The surface this binder covered was a patch of helices and loops, with a little strand, on a GNAT-family toxin from Kingella. It mixed hydrophobic side chains with polar groups and exposed backbone.

The target: MNDNPAVVVLNKGVEPLNETHNRKGFDCGVPALNDFLQKFAGQKSNRNQAQTYVLSADDNETIIGYFTLTMTRFNWHEIVGKKSKTVDTAALIARLAVDKRFTGQGVGLFLLRTALEKLIIANDILGVPIIVVDAKDGVSAFYETVGFQFLEQGSSRLFITMETILNSQKIK

The starting minibinder, 64 residues long: SARERQIEILEFIKEKFPEELDKIFEEAKERNIPLNGEFFFFLIIKASESEIGESEEFRKFFDP

The predicted pose of the binder on its target:
Amino acid sequence: MNDNPAVVVLNKGVEPLNETHNRKGFDCGVPALNDFLQKFAGQKSNRNQAQTYVLSADDNETIIGYFTLTMTRFNWHEIVGKKSKTVDTAALIARLAVDKRFTGQGVGLFLLRTALEKLIIANDILGVPIIVVDAKDGVSAFYETVGFQFLEQGSSRLFITMETILNSQKIK
Amino acid sequence: SARERQIEILEFIKEKFPEELDKIFEEAKERNIPLNGEFFFFLIIKASESEIGESEEFRKFFDP
């Protein structure tokens, strides 16, 4: 049992954003990420343009953190230099945020791992060679620390290959 | 910097969980994981799945 209200139980899992979630109460300290959840995430989901997943507290209303998945175009030139002219489809973790009340508990890494697990499943269905992240608003250090690489100089986007992700998975 | 953070994480694991770190290195060798950025991604994932990931000190590296 979690005796500290700020402590997170990470075995609960995520669920799609829905009407029970208190979006207006969410504050990760980055206005753009707060605004997206409050104003645009539901609309994007209803239009099948992006999917937002939420880790909620035990009350099922308080949003501890969220991430948003969609697709983007990816030019291999950005990785292997100007000799590659192949354009491909990549998965995009467009947003990932943790409420200020719940920082320091590994929620960011949990959300990232959960997003990658979903993308492994998507790879089994559709093929997902590259995962790109948008690190707008100063969060690139988090992704870079975990091992993501910048797509190009000056970009707010980082990437990791599905091959690298699969190499880290347990093998039977 | 990210590299400074990565060094701090590795030093933490080496000091507090040396046996778990050895196991992660052995697994990386068995899988031919190169000792570059791929290794650090592998390290973080394996650490997060182990007793290391349950420590508050480890968890704090990954949230501001």

Every structure and binding change here came from a computer model's predictions, not from measurement. Each mutant was compared with the parent, the best design up to that point.

## I44L and S48Q

Mutant I44L/S48Q behaved in the model as a severely compromised binder. On the binder's third helix, residue 44 shifted from target Leu109 to Val146, while residue 48 traded its hydrogen bond with target Arg113 for contact with Leu109. Binder Phe41 also lost some packing, so the damage may have spread.

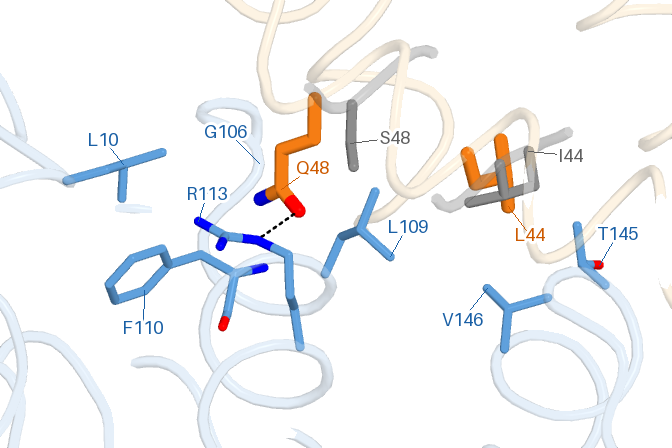
S48Q and I44L near target Leu109, Arg113 and Val146, with old side chains gray, new ones orange and target residues blue. Only one of the repeated predictions is pictured each time, with dashes for its possible hydrogen bonds; the description keeps to bonds found in a majority of the models.

## F41S and D63F

F41S with D63F seemed to diminish predicted affinity drastically. The model could no longer place the binder reliably. Phe41 had nestled against target Leu116, Val146, Ile160 and Ile165, a greasy pocket serine could hardly fill. In the binder's tail, Asp63 had hydrogen-bonded to the target backbone around Gly106. Either loss could have been responsible.

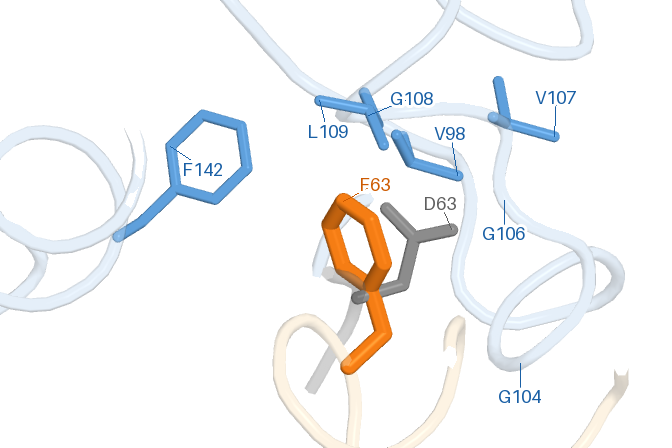
D63F near target Val98, Gly106 and Phe142.

## Q6R and I33L

With Q6R and I33L included, the binder was predicted to underperform the parent. On its first helix, Arg6 kept glutamine's hydrogen bonds to the backbone of target Glu144 and Thr145. Loop residue 33 now only grazed target Asn167, a small change that left the decline poorly explained.

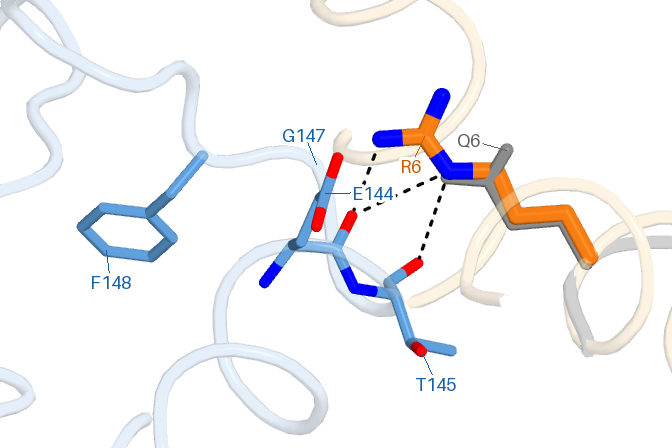
Q6R near target Glu144 and Thr145.

## G37S and K46R

Mutant G37S/K46R behaved as an improved binder in the model and became the parent. On the third helix, Ser37 met target Gly147 and hydrogen-bonded to Gln149, where glycine had offered almost nothing. Arg46 kept lysine's bond to the backbone of target Ser168, added one to Gln169's and lay against Lys170. Both plausibly helped.

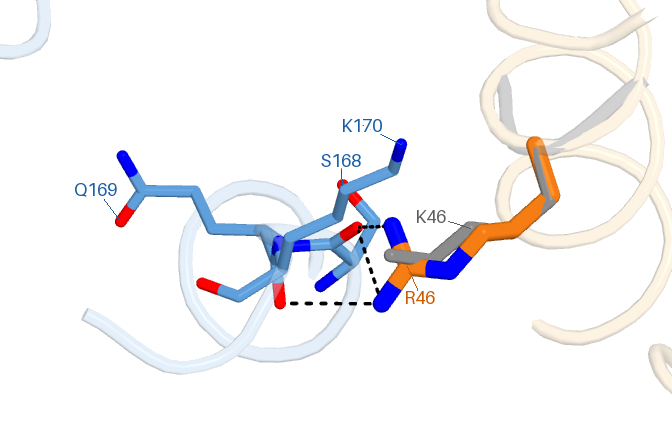
K46R near target Ser168, Gln169 and Lys170.

## I45T

I45T seemed to leave predicted affinity intact, and the parent stayed. The smaller threonine touched target Ser168 instead of Arg113, and binder Ser48 lost its hydrogen bond to that arginine. Apparently neither Arg113 contact was essential.

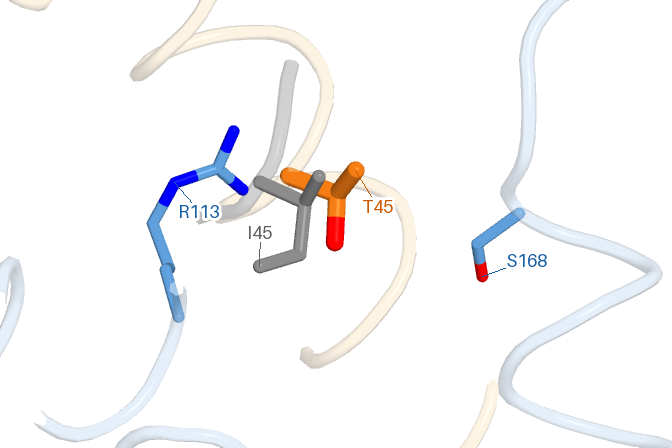
I45T near target Arg113 and Ser168.

## I44L and I45V

Carrying I44L and I45V, the binder was expected to fall short of the parent. Val45 moved to target Ser168, much as threonine had done harmlessly. That pointed toward Leu44, which again left target Leu109 while binder Phe41 lost contact with Val146 and Thr164.

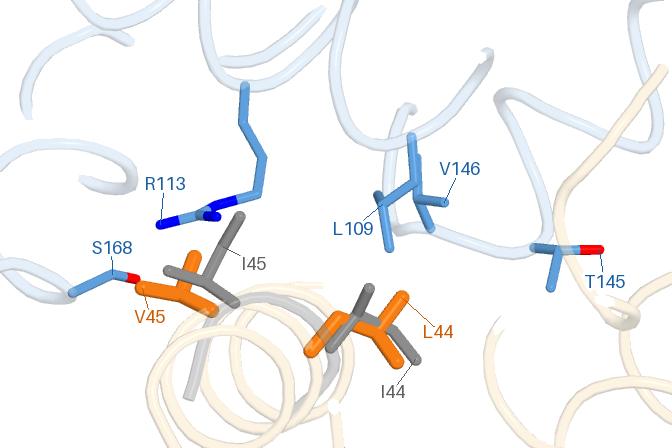
I44L and I45V near target Leu109, Arg113, Val146 and Ser168.

## F40A

Mutant F40A came out as a stronger predicted binder and was carried forward. Neither ring nor methyl did more than brush target Thr145 and Val146. But binder Ile44 now reached Thr145 and Ser48 reached Leu109, although Ser37 lost its hydrogen bond. Removing bulk may have let the third helix settle better.

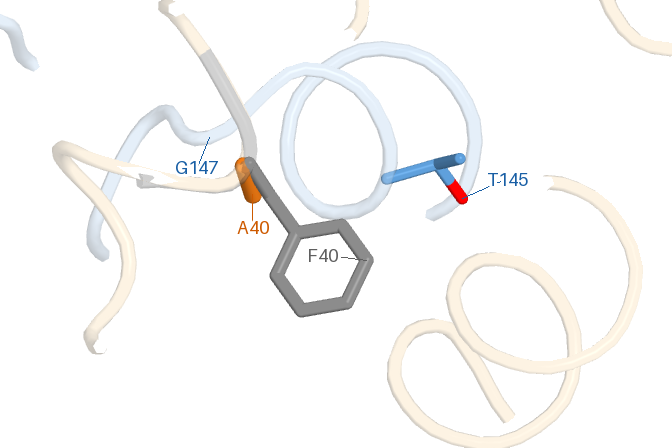
F40A near target Thr145 and Gly147.

## R31L and I44L

R31L with I44L appeared to lower predicted affinity. On the binder's second helix, Arg31 had hydrogen-bonded to the backbone of target Asn167 and Gln169; leucine could only rest against Lys170 and Ile171. Leu44 once more missed target Leu109, suggesting that isoleucine's branching fitted this spot better.

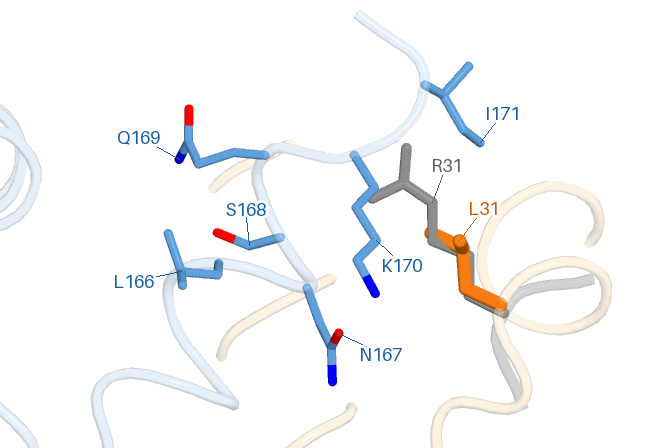
R31L near target Asn167, Gln169, Lys170 and Ile171.

## Q6M and A40Y

With Q6M and A40Y in place, the binder was predicted to trail far behind the parent. Methionine could not make glutamine's hydrogen bonds to target Glu144 and Thr145. Tyr40 bonded to Thr145's backbone, but binder Ile44 lost that residue and Phe41 lost its backbone bond to Val146. Restored bulk may have crowded out its neighbours.

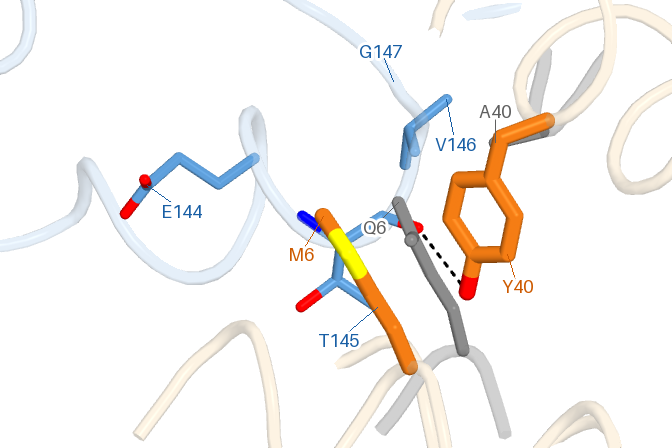
Q6M and A40Y near target Glu144, Thr145 and Val146.

## S37D and I45L

Mutant S37D/I45L was modelled as a weakened binder. Yet Asp37 gained a hydrogen bond to target Gln149, and Leu45 touched both Arg113 and Ser168. Only binder Phe41's contact with Thr164 disappeared, so the contacts offered little explanation.

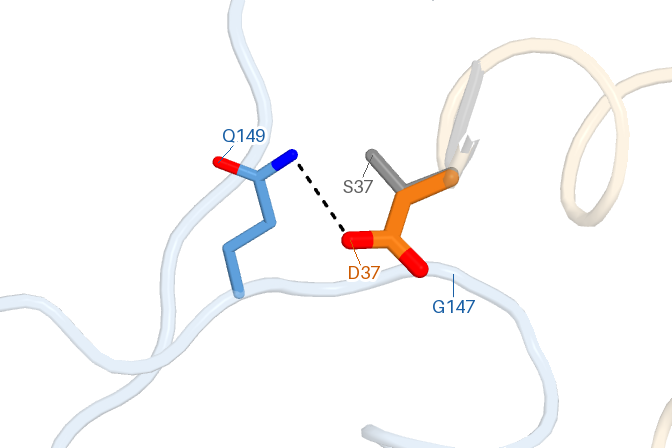
S37D near target Gly147 and Gln149.

## Q6H and R46A

Q6H with R46A seemed to reduce predicted affinity. His6 kept the hydrogen bond to target Thr145 but lost Glu144. Ala46, too short to reach and with no side-chain donor, gave up arginine's hold on target Ser168 through Lys170. Both losses could have contributed.

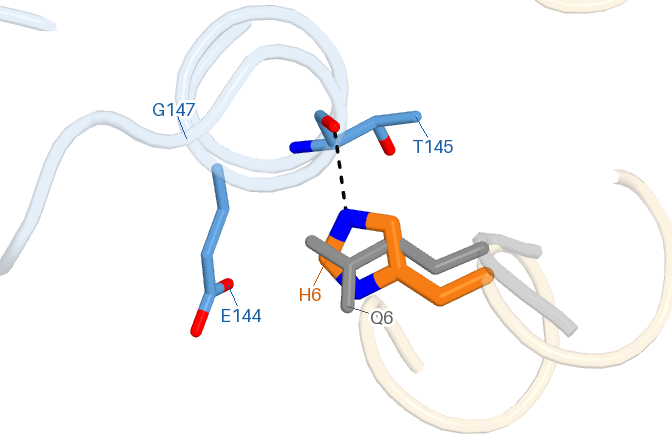
Q6H near target Glu144 and Thr145.

## E27R and F41Y

With E27R and F41Y included, the binder was expected to track the parent closely, and neither was kept. Residue 27, on the second helix, lost only a glancing contact with target Ile171. Tyr41 preserved most of phenylalanine's packing, suggesting that the pocket tolerated a hydroxyl on the ring.

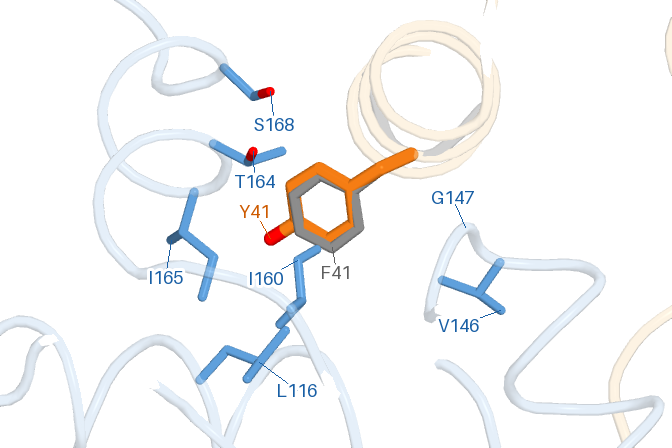
F41Y near target Leu116, Val146, Ile160 and Ile165.

## E38R

Mutant E38R behaved in the model as the parent's equal and was set aside. Both side chains leaned on target Thr164, so charge apparently mattered little at this third-helix position.

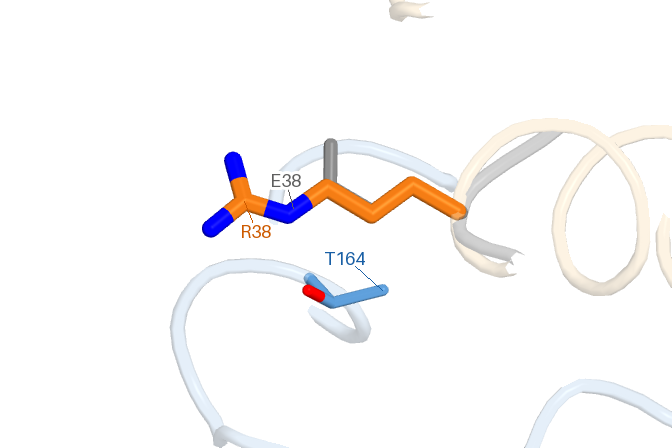
E38R near target Thr164.

## E38A and F42M

E38A with F42M seemed to leave predicted affinity about where it was, so the parent remained. Ala38 scarcely reached target Thr164, while Met42 took over phenylalanine's contact with Ser168. Neither position appeared demanding.

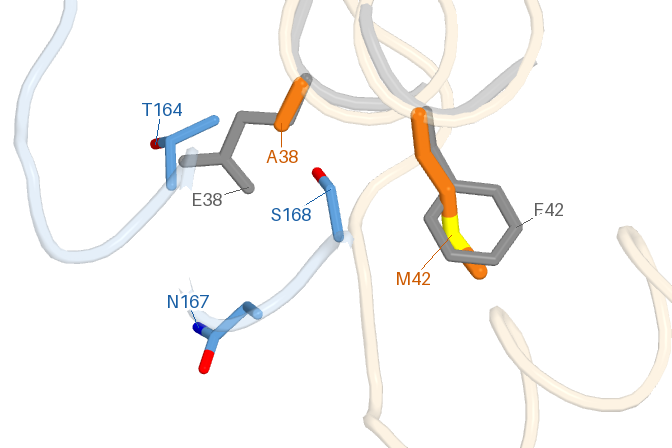
E38A and F42M near target Thr164 and Ser168.

## D63E and P64I

Carrying D63E and P64I, the binder was predicted to outbind the parent, and both were kept. Glu63 lost aspartate's hydrogen bond to target Gly104. Ile64 retained proline's contacts with target Val98, Gly108 and Phe142, though not Leu96, and formed a backbone hydrogen bond with Gly108. Unlike proline, isoleucine has a backbone NH to donate, a plausible but unisolated source of the gain.

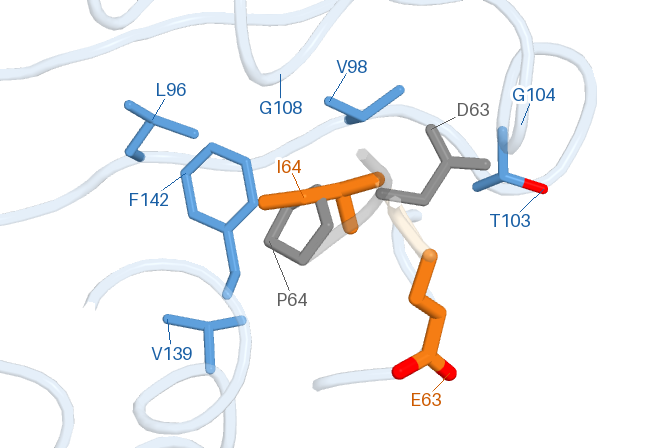
D63E and P64I near target Val98, Gly104, Gly108 and Phe142.

## Q6R and R46K

Mutant Q6R/R46K behaved as a poorer binder in the model. Arg6 again preserved glutamine's contacts, whereas Lys46 held only target Ser168, losing Gln169 and Lys170. That fitted a preference for arginine at 46, though a cost from Q6R could not be excluded.

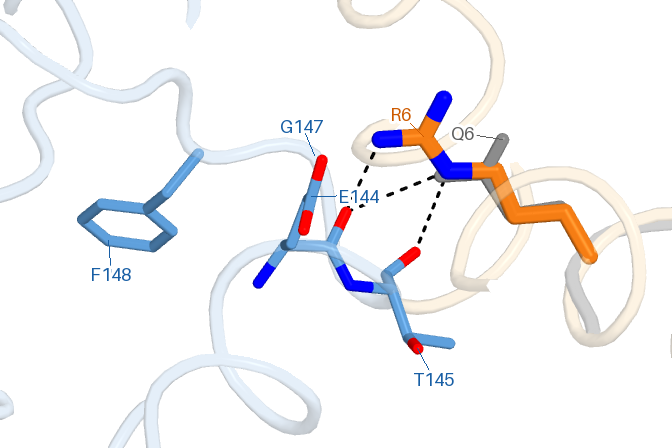
Q6R near target Glu144 and Thr145.

## What the predictions favored

The best design combined G37S, F40A, K46R, D63E and P64I. It was predicted to bind far better than the start, with a confidently modelled interface.

Its sequence: SARERQIEILEFIKEKFPEELDKIFEEAKERNIPLNSEFAFFLIIRASESEIGESEEFRKFFEI

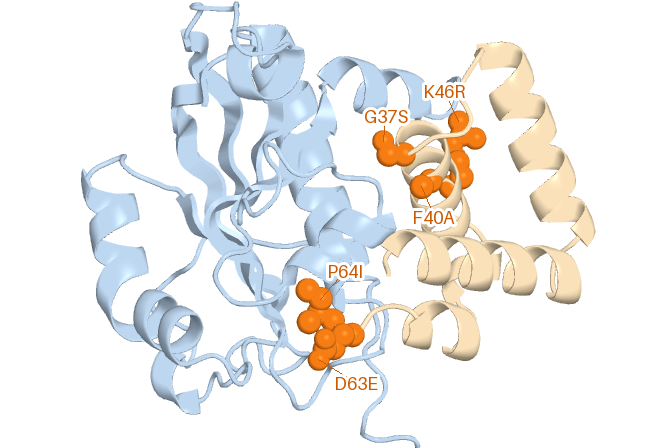
The final complex, with the target pale blue, the binder pale orange and side chains that differ from the start as orange spheres.

The predictions favored a hydrophobic centre on the binder's third helix: an aromatic ring at 41 against target Leu116, Val146, Ile160 and Ile165, and isoleucine at 44 against Leu109. Small residues suited the neighbouring positions, serine at 37 and, most clearly, alanine at 40.

Around that centre, they favored hydrogen bonds to the target's backbone, from Gln6 to Glu144 and Thr145, and from Arg31 and Arg46 to the stretch between Asn167 and Gln169. In the tail, Ile64 supplied both a backbone bond to target Gly108 and hydrophobic contact with Val98 and Phe142. Binder positions 38 and 42 looked forgiving, and 45 accepted threonine.

The changes to avoid were bulk at 40, serine at 41, leucine at 44 and replacement of Gln6, Arg31 or Arg46, although only the preference at 40 rested on a mutation tested alone.